Design review: a nanobody against the UPF0102 protein ENQ61_04885

The target is the UPF0102 protein ENQ61_04885 from Chloroflexota, and the sequence shown may be one domain of it.

Target sequence: MANTKSTKHTPNKHHTGQRGETAAAAYLQANGYTIVGMNWRCKVGEIDIIARAADGLYVFVEVRTRESIDTAFESVTPHKREKMIRAAYAYADIHPDADENWRIDVIAVVLTLDQPIIQHVQDALDW

Starting nanobody, numbered sequentially along the chain, as the target is: DVQLVESGGGLVQPGGSLRLSCAASESISSLGTLAWYRQGPGEQRELVAVIKRKGRTNYADSVKGRFTISRDNAKNMVYLLMSNLRPEDTAVYYCNRIDEGPWGQGTQVTVSS

Here is the predicted structure of the unmutated complex.
């Protein structure tokens, strides 16, 4: 199968999201976090990155990759917030070290030709 | 699957109180986090309160300080005590596991003068 006429490529949502998550994970590691897992799924939602802060706190990270920081944060809808909270509680139900010992952060990522632009909001969801 | 059946809804005036009950068909002592949800007219169902296996609780900001979730593992019951009710609390209330089991019929709470 040949793509005989392709004048430009817009990265699809999956490629952009994967690049954003990779950038967020690198940012977290550079800032003293340990990555525990990525793309954890349960019946009710998913957690993009599971990290541990230096003090041992579990940090569940939602990564939003968009064309601007503002657009990335605006994309965290009430429905998305609820799914993230439910996923956090579901994770803690089966991982005792995370029980009573977690927070949810949001990382906004803007991919550029050079270095990604990142903004990290700690304790972004209040549950 | 554990079946959860809600009851205790009704019509109350603003400022009033109600206690909702949720009866489980099996032991809830082995279940993880349990929750109350609500769905107002024309709204999506939303998470209202959670209670962990060991009894720790948390709440949506809109109900914090007014609602209290509790669980009685011995009686296989989950409760939602609602105080200082407001018209905005009008909804069908549902009880479920945080990792979502079967939904019950819910129980209607109507706050109106």
């Amino acid at each position: 199968m040949a793509n005989t006429k392709s004048t430009k490529h817009t990265p699809n949502k999956h490629h952009t999201g994967q690049r954003g998550e990779t950038a967020a994970a690198a940012y977290l590691q550079a800032n003293g976090y340990t990555i525990v897992g990525m793309n954890w799924r349960c019946k009710v939602g998913e957690i993009d990155i599971i990290a541990r802060a230096a003090d041992g706190l579990y940090v569940f990270v939602e990564v939003r990759t968009r064309e601007s920081i503002d657009t990335a944060f605006e994309s965290v809808t009430p429905h998305k917030r609820e799914k993230m909270i439910r996923a956090a509680y579901a994770y803690a139900d089966i991982h005792p070290d995370a029980d009573e010992n977690w927070r949810i952060d949001v990382i906004a990522v803007v991919l550029t030709l050079d270095q990604p632009i990142i903004q990290h909001v700690q304790d972004a969801l209040d549950w | 699957d554990v079946q959860l059946v809600e009851s205790g809804g009704g019509l109350v005036q603003p400022g009033g109180s109600l206690r909702l009950s949720c009866a489980a068909s099996e032991s809830i002592s082995s279940l993880g986090t349990l929750a109350w949800y609500r769905q107002g007219p024309g709204e999506q169902r939303e998470l209202v309160a959670v209670i962990k296996r060991k009894g720790r609780t948390n709440y949506a900001d809109s109900v914090k300080g007014r609602f209290t979730i509790s669980r009685d593992n011995a009686k296989n019951m989950v409760y939602l005590l609602m105080s200082n009710l407001r018209p905005e609390d009008t909804a069908v209330y549902y009880c479920n596991r945080i990792d979502e089991g079967p939904w019950g019929q819910g129980t209607q709470v109507t706050v109106s003068s």

Every structure and every binding outcome described here is computed by a structure prediction model; none has been measured in an assay.

Trial 1 makes one substitution in the starting design, p.Ile98Tyr. Ile98 sits in CDR3 of the binder, where its greasy side chain rests against Arg86 and Tyr89 of the target. Predicted binding deteriorates sharply versus the baseline, so Ile98 stays. The model finds no placement of the variant it trusts, which leaves no new contacts to read. A likely reason is size: tyrosine is bulkier than isoleucine and carries a polar hydroxyl into a spot that held a purely hydrophobic side chain.

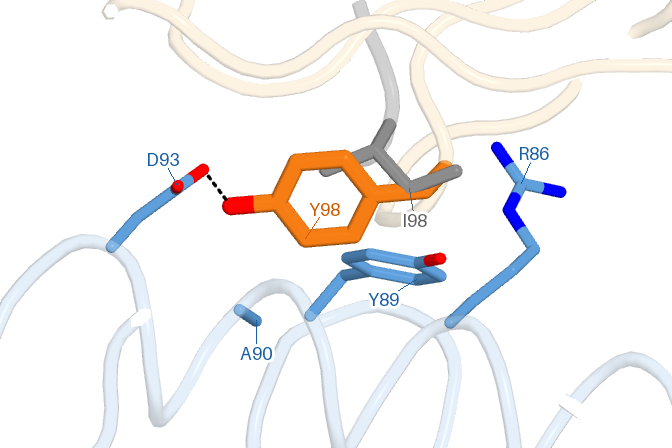
Close-up of p.Ile98Tyr, with the old side chain in gray, the new one in orange and target residues Arg86, Tyr89, Ala90 and Asp93 in blue. Only one of the repeated predictions is pictured each time, with dashes for its possible hydrogen bonds; some don't hold up in repeat predictions, and the text doesn't count them.

Trial 2 tests p.Arg56Lys in CDR2. In the baseline, the binder's Arg56 lies against the target's Glu100 and forms a salt bridge with it. A quick pass on this substitution: it seems to help binding, by a clear margin in the prediction, and Lys56 is carried forward. Lys56 still lies against the target's Glu100 but no longer forms the salt bridge, and the neighboring Lys52 loses its own salt bridge to that residue while keeping the one to the target's Asp99. The positive charge is conserved, but the contacts do not explain the gain.

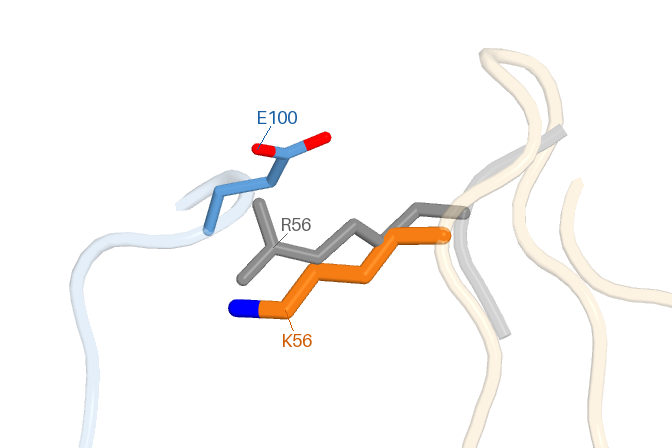
Close-up of p.Arg56Lys beside the target's Glu100.

Trial 3 combines four substitutions: p.Thr33Tyr in CDR1, and p.Lys52Met, p.Lys56Glu and p.Asn58Arg in CDR2. In the baseline, Thr33 touches the target's Tyr89 and hydrogen-bonds to its Asp93 through both backbone and side chain. Lys52 lies against the target's Tyr89 and Glu100 and pairs with its Asp99; Lys56 rests on Glu100; Asn58 lies on Trp127 and hydrogen-bonds to that residue's backbone. In the combined variant, recognition of the target is predicted to be far poorer than in the baseline, and none of the four is kept. Tyr33 now hydrogen-bonds to the target's Asp99 instead of Asp93, Met52 keeps its packing but has no charge to offer, and Arg58 keeps only its packing on Trp127. The binder's Tyr37 and Ile98 both let go of the target's Arg86. One probable contributor is Glu56, which puts a negative charge beside the target's acidic Glu100, but the trial cannot separate the four.

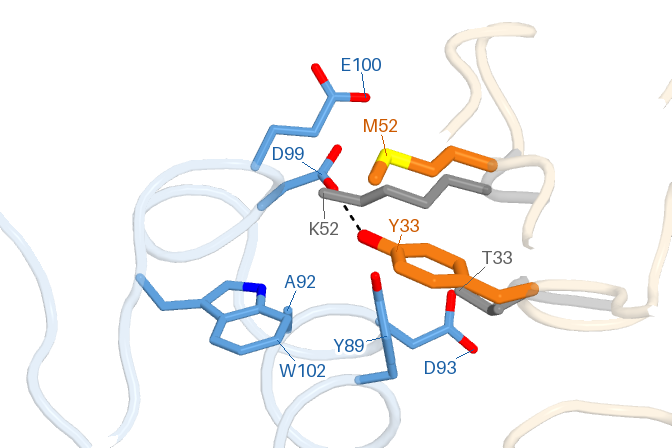
Close-up of p.Thr33Tyr and p.Lys52Met, with target residues Tyr89, Ala92, Asp93, Asp99, Glu100 and Trp102.

Trial 4 also changes four positions: p.Thr33Met, p.Val50Tyr, p.Lys52Asn and, in CDR3, p.Glu100Trp. Thr33 and Lys52 have the roles just described. Val50, in CDR2, nestles against the target's Tyr89 and Trp127, and the binder's Glu100 forms a salt bridge with the target's Arg86 while its backbone hydrogen-bonds to Lys43. Together the substitutions weaken predicted binding to the target severely, and the baseline stands. The model settles on no reliable placement. Losing the charges of Lys52 and Glu100 may contribute, though no single change can be blamed.

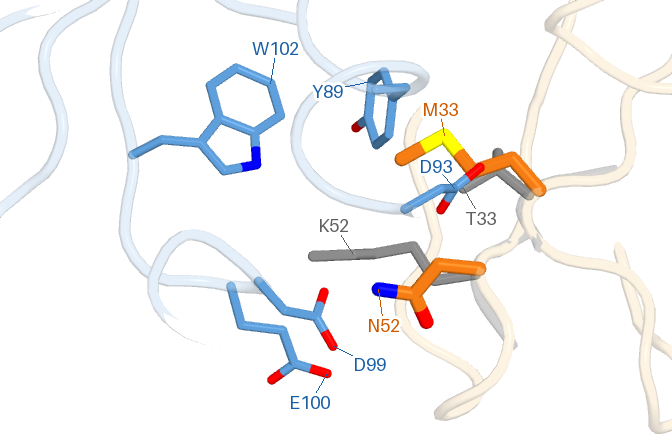
Close-up of p.Thr33Met and p.Lys52Asn, the variant laid onto the earlier design's pose, with target residues Tyr89, Asp93, Asp99, Glu100 and Trp102.

Trial 5 is p.Tyr59Leu. Tyr59 sits at the end of CDR2 and only grazes the target's Trp127. For this variant, predicted affinity is about matched to the baseline, and the substitution is not carried forward. Leu59 makes the same marginal contact with Trp127, so a side chain at the rim of the interface probably has little to gain or lose here.

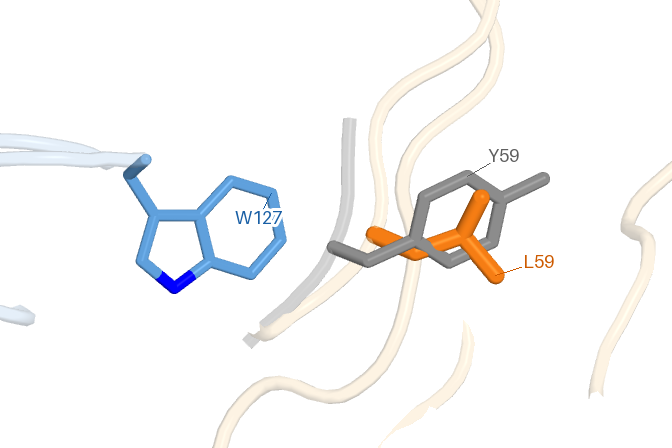
Close-up of p.Tyr59Leu near the target's Trp127.

Trial 6 returns to CDR2 with p.Lys52Gln alone. Lys52 lies against the target's Tyr89 and Glu100 and holds a salt bridge to Asp99. Predicted binding improves plainly over the baseline, and Gln52 is carried forward. Gln52 stays on Tyr89 and replaces the salt bridge with a hydrogen bond to the target's Asp99, giving up its contact with Glu100. The binder's framework residue Asp61 also gains packing and a backbone-to-backbone hydrogen bond with Trp127. Glutamine is polar enough to keep the link to Asp99 without a charge, but that alone does not show why it should do better than lysine.

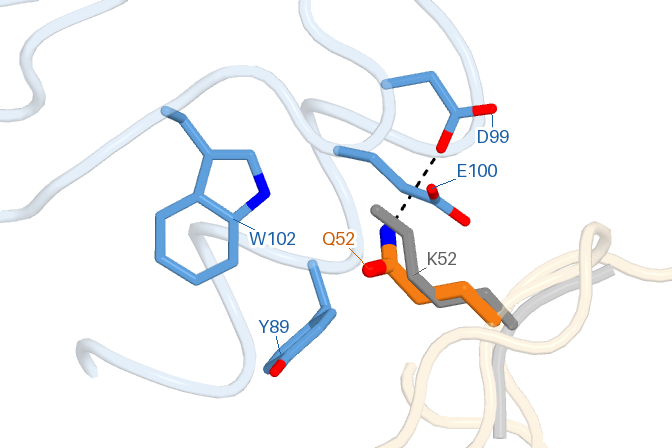
Close-up of p.Lys52Gln, with target residues Tyr89, Asp99, Glu100 and Trp102.

Trial 7 brings four substitutions together: p.Lys54Arg, p.Asn58Lys and p.Tyr59Phe in CDR2, and p.Gly101Asp in CDR3. Lys54 barely reaches the target's Asp99 and Glu100, Asn58 lies on Trp127, Tyr59 grazes that same tryptophan, and Gly101 has no lasting contact. A quick pass on the set: it seems to help binding, again by a clear margin in the prediction, and all four are carried forward. Arg54 now forms salt bridges with the target's Asp99 and Glu100, and Asp101 forms one with Arg86. Lys58 keeps the packing on Trp127 and adds a hydrogen bond to its backbone, while Phe59 changes little. Elsewhere, the binder's Arg45 pairs with Glu82 and Lys56 hydrogen-bonds to the backbone of Glu100, though Asp61 loses its new contacts with Trp127. The added pairs of opposite charge are a plausible source of the gain, but the four arrive together and none can be credited alone.

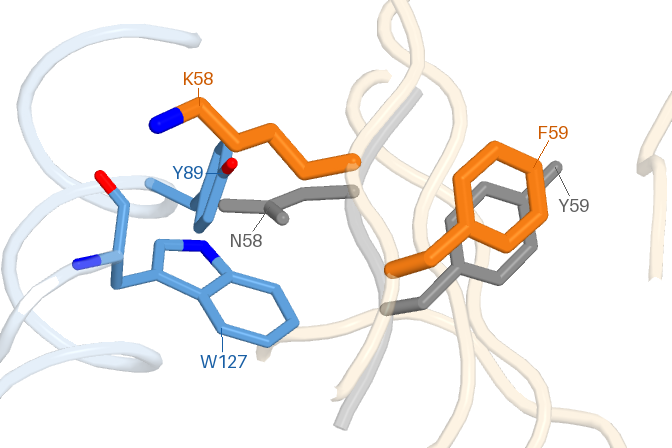
Close-up of p.Asn58Lys and p.Tyr59Phe, with target residues Tyr89 and Trp127.

Trial 8 is p.Asp99Leu in CDR3. The binder's Asp99 sits lightly near the target's Lys43, Val44, Arg86 and Ala90. In this variant, recognition of the target is predicted to be far poorer than in the baseline, and Asp99 is retained. Leu99 packs against the target's Cys42 and Ala90, and the binder's Lys56 loses its hydrogen bond to Glu100. The leucine gains greasy contact but removes a negative charge from the neighborhood of two basic residues, which is the likelier cost.

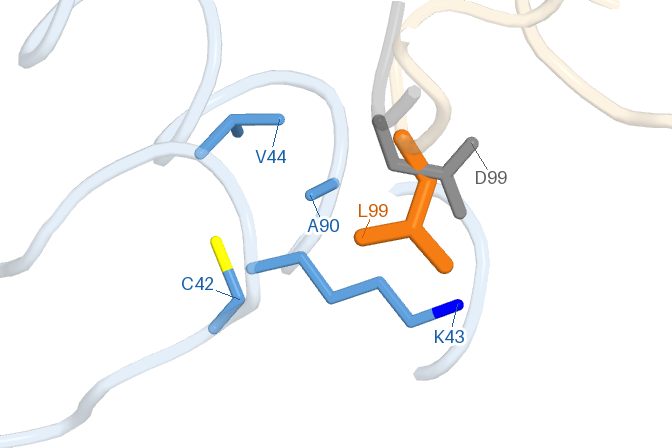
Close-up of p.Asp99Leu, with target residues Cys42, Lys43, Val44 and Ala90.

Trial 9 revisits CDR3 with p.Ile98Asn. Ile98 now packs on the target's Arg86 and Tyr89, and its backbone hydrogen-bonds to Arg86. The substitution strongly weakens predicted binding to the target and is dropped. Asn98 still touches Arg86, with its side chain hydrogen-bonding to that residue's backbone, but the contact with Tyr89 is gone. The binder's Tyr37 also loses its hydrogen bond to Arg86, and Arg45 its salt bridge to Glu82. New hydrogen bonds from the binder's Arg53 and Arg54 do not make up for this. The probable reason is that a polar side chain is a poor substitute for a hydrophobic one against Tyr89.

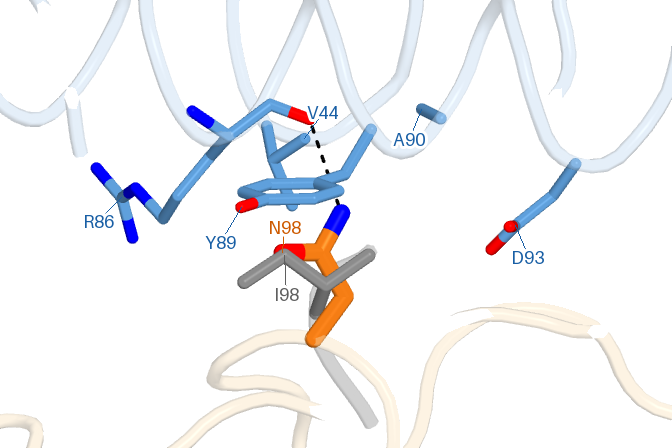
Close-up of p.Ile98Asn, with target residues Val44, Arg86, Tyr89, Ala90 and Asp93.

Trial 10 is p.Lys56Gly in CDR2. Lys56 lies along the target's Glu100 and hydrogen-bonds to its backbone. For this variant, predicted affinity is decreased relative to the baseline, plainly though not drastically, and Lys56 stays. Gly56 hardly meets Glu100, and the nearby Lys58 loses its hydrogen bond to Trp127. Glycine has no side chain with which to replace the lost contact or charge, which probably accounts for the drop.

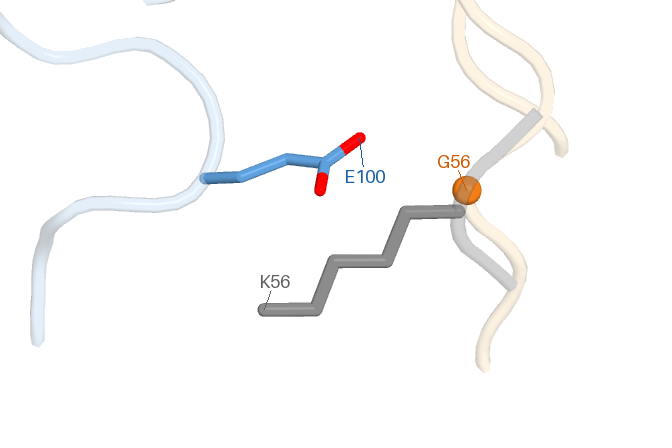
Close-up of p.Lys56Gly beside the target's Glu100.

Trial 11 is p.Val50Trp in CDR2. Val50 packs between the target's Tyr89 and Trp127. Predicted binding deteriorates heavily versus the baseline, and the valine is kept. The model gives no trustworthy placement for the variant. Tryptophan is far larger than valine, so a lack of room is the simplest inference.

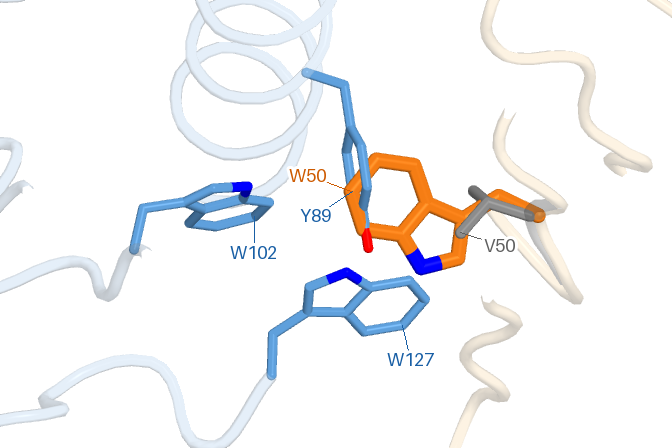
Close-up of p.Val50Trp, the variant laid onto the earlier design's pose, with target residues Tyr89, Trp102 and Trp127.

Trial 12 tests p.Thr33Tyr by itself. Thr33, in CDR1, touches the target's Tyr89 and hydrogen-bonds to Asp93 through backbone and side chain alike. A quick pass on this one: it seems to hurt binding, and the predicted loss is large, so Thr33 remains. Tyr33 makes more local contacts, not fewer: it packs on the target's Tyr89, Ala92 and Asp99, keeps the backbone hydrogen bond to Asp93, and adds side-chain hydrogen bonds to Asp99 and to the backbone of Glu100. Yet the binder's Tyr37 comes away from Arg86 and Arg45 loses Glu82. The larger side chain may be accommodated at the expense of those neighbors.

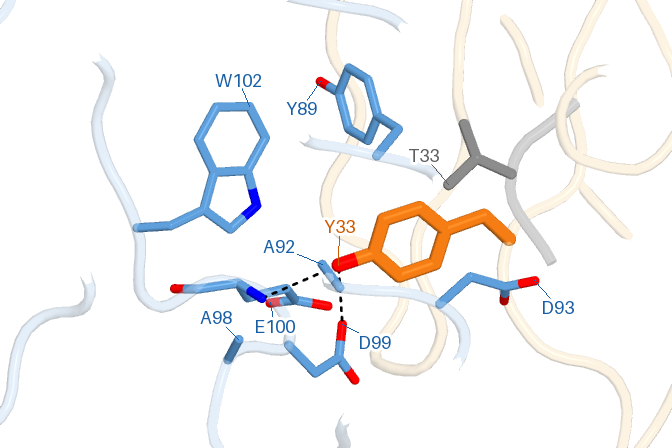
Close-up of p.Thr33Tyr, with target residues Tyr89, Ala92, Asp93, Ala98, Asp99, Glu100 and Trp102.

Trial 13 changes p.Gly32Arg in CDR1, p.Phe59Pro in CDR2, and p.Asp99Glu and p.Glu100Val in CDR3. Gly32 sits close to the target's Asp93, Phe59 skims Trp127, and the binder's Asp99 lies near Lys43 and Arg86. The binder's Glu100 forms a salt bridge with the target's Lys43, and its backbone hydrogen-bonds to Arg86. In the combined variant, recognition of the target is predicted to be far poorer than in the baseline, and nothing is carried forward. The whole binder moves. Arg32 pairs with the target's Asp99 and Glu99 with its Arg86, but Val100 touches nothing steadily, and Thr33 loses both hydrogen bonds to Asp93. Valine cannot replace the charge of Glu100, which may matter, but the four effects are tangled.

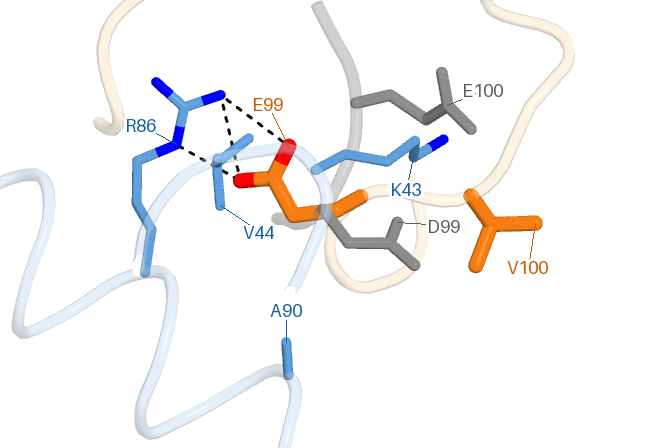
Close-up of p.Asp99Glu and p.Glu100Val, with target residues Lys43, Val44, Arg86 and Ala90.

Trial 14 is p.Arg53Tyr in CDR2. Arg53 makes only slight contact with the target's Asp93. The substitution markedly weakens predicted binding to the target, and Arg53 is retained. Tyr53 has no steady contact; the binder's Arg54 loses its salt bridge to Asp99, and Lys56 its hydrogen bond to Glu100. Removing a positive charge from beside an acidic stretch of the target is a reasonable explanation, even though the direct contact was small.

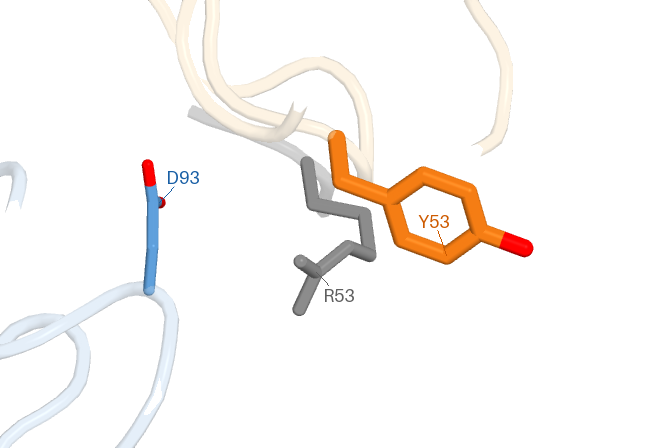
Close-up of p.Arg53Tyr near the target's Asp93.

Trial 15 is p.Lys58Ile, also in CDR2. Lys58 lies on the target's Trp127 and hydrogen-bonds to its backbone. For this variant, predicted affinity is greatly decreased relative to the baseline, and Lys58 stays. The binder shifts, Ile58 packs on the target's Tyr89 and Leu125 instead, and Thr33 loses its hydrogen bonds to Asp93. Isoleucine has no polar group in its side chain to restore the bond to Trp127, a likely part of the loss.

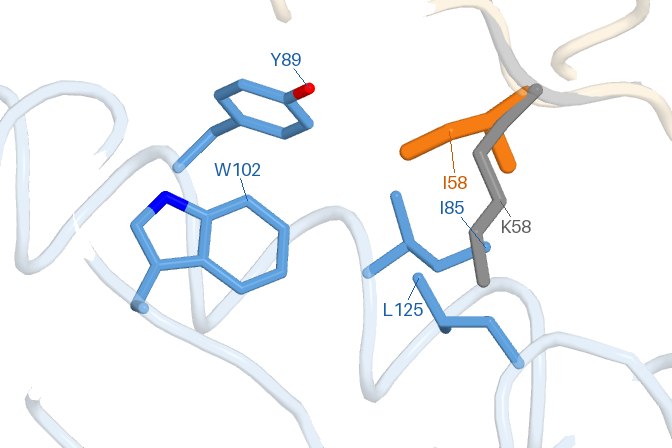
Close-up of p.Lys58Ile, the old binder laid onto the new pose, with target residues Ile85, Tyr89, Trp102 and Leu125.

Trial 16 combines p.Gln52Arg, p.Lys58Ala and p.Phe59Ala in CDR2 with p.Ile98Leu in CDR3. Gln52 packs on the target's Tyr89 and hydrogen-bonds to the backbone of Asp99; Lys58 holds Trp127, Phe59 grazes it, and Ile98 covers Arg86 and Tyr89. Predicted binding deteriorates badly versus the baseline, and all four are discarded. With no dependable placement, the contacts cannot say which change matters. The loss of Lys58's polar, hydrogen-bonding side chain is one candidate.

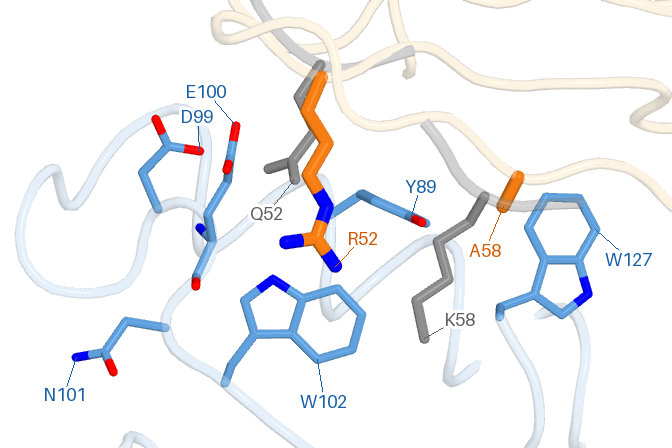
Close-up of p.Gln52Arg and p.Lys58Ala, with target residues Tyr89, Asp99, Glu100, Asn101, Trp102 and Trp127.

Trial 17 combines p.Thr33Pro, p.Arg54Ser, p.Ile98Asp and p.Glu100Thr. The originals supply, in turn, the hydrogen bonds to the target's Asp93, the salt bridges to Asp99 and Glu100, the hydrophobic contact with Tyr89, and the salt bridge to Lys43. A quick pass on the set: it seems to hurt binding, with a large predicted loss, and the baseline is unchanged. No placement is reliable. Two charged partners disappear at once, which could be enough, but the trial does not isolate them.

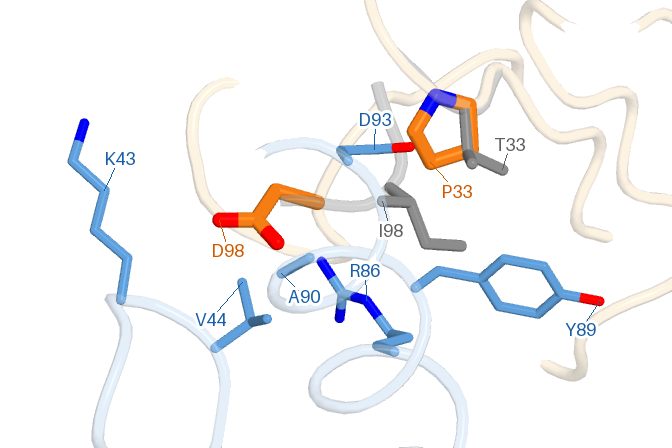
Close-up of p.Ile98Asp and p.Thr33Pro, the variant laid onto the earlier design's pose, with target residues Lys43, Val44, Arg86, Tyr89, Ala90 and Asp93.

Trial 18 combines p.Gly32Tyr and p.Thr33Lys in CDR1 with p.Asp99Asn and p.Glu100Gln in CDR3. Gly32 and Thr33 both face the target's Asp93, while the binder's Asp99 and Glu100 lie near its basic Lys43 and Arg86. In the combined variant, recognition of the target is predicted to be far poorer than in the baseline, and none is kept. Again the model commits to no placement. Asparagine and glutamine are close in size to the acids they replace but lack their charge, a plausible though unproven cause.

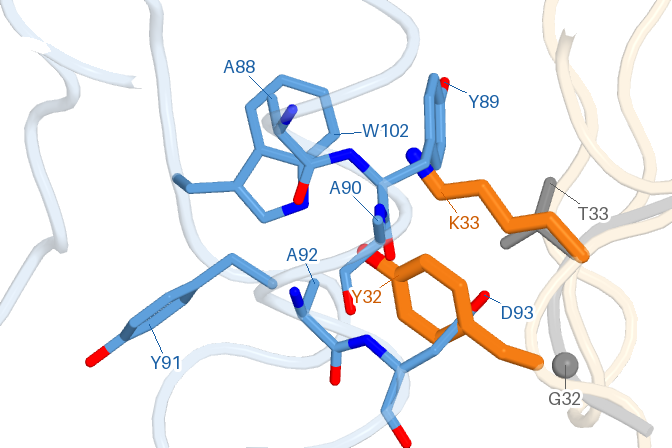
Close-up of p.Thr33Lys and p.Gly32Tyr, the variant laid onto the earlier design's pose, with target residues Ala88, Tyr89, Ala90, Tyr91, Ala92, Asp93 and Trp102.

The best design overall is therefore the one from trial 7, carrying Gln52, Arg54, Lys56, Lys58, Phe59 and Asp101. It is predicted to bind far better than the starting nanobody.

Final nanobody sequence: DVQLVESGGGLVQPGGSLRLSCAASESISSLGTLAWYRQGPGEQRELVAVIQRRGKTKFADSVKGRFTISRDNAKNMVYLLMSNLRPEDTAVYYCNRIDEDPWGQGTQVTVSS

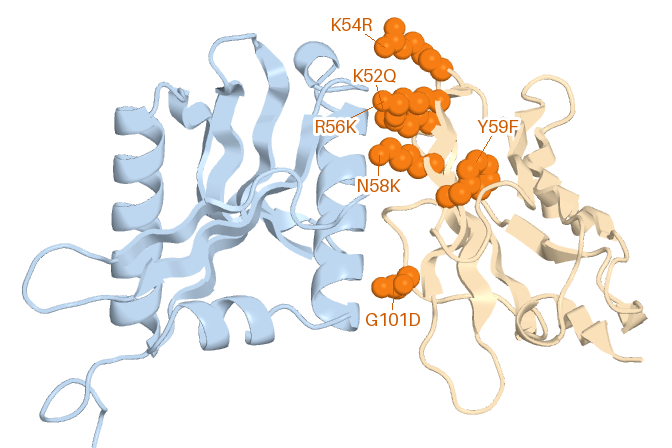
The whole final complex, with the target in pale blue, the binder in pale orange and the side chains that differ from the start as orange spheres.

What the predictions favor on this target is a compact hydrophobic center ringed by matched charges. At the center, binder positions 50 and 98 face the target's Tyr89. Val50 and Ile98 suit them; tryptophan at 50, and tyrosine or asparagine at 98, each do great harm alone. Position 33 favors a small threonine that hydrogen-bonds to Asp93; tyrosine there is costly even though it makes extra contacts.

Toward the target's acidic Asp93, Asp99 and Glu100, the predictions favor basic or neutral polar side chains. Lysine is preferred to arginine or glycine at 56, glutamine to lysine at 52, and arginine to tyrosine at 53. Arg54 fits the same pattern but is supported only as part of a group. At 58, lysine serves Trp127 well and isoleucine does not.

Toward the basic Lys43 and Arg86, acids look right. Replacing Asp99 of the binder with leucine is clearly harmful. Its Glu100 has been changed only within losing groups, and Asp101 arrived within a winning one, so the case for both is suggestive. Position 59 tolerates leucine and matters little on that evidence. What to avoid is bulk at 33 and 50, polar replacements for Ile98, and the loss of charge at 53 or 99; and a new contact should not be trusted as a gain until its effect on the neighbors is known.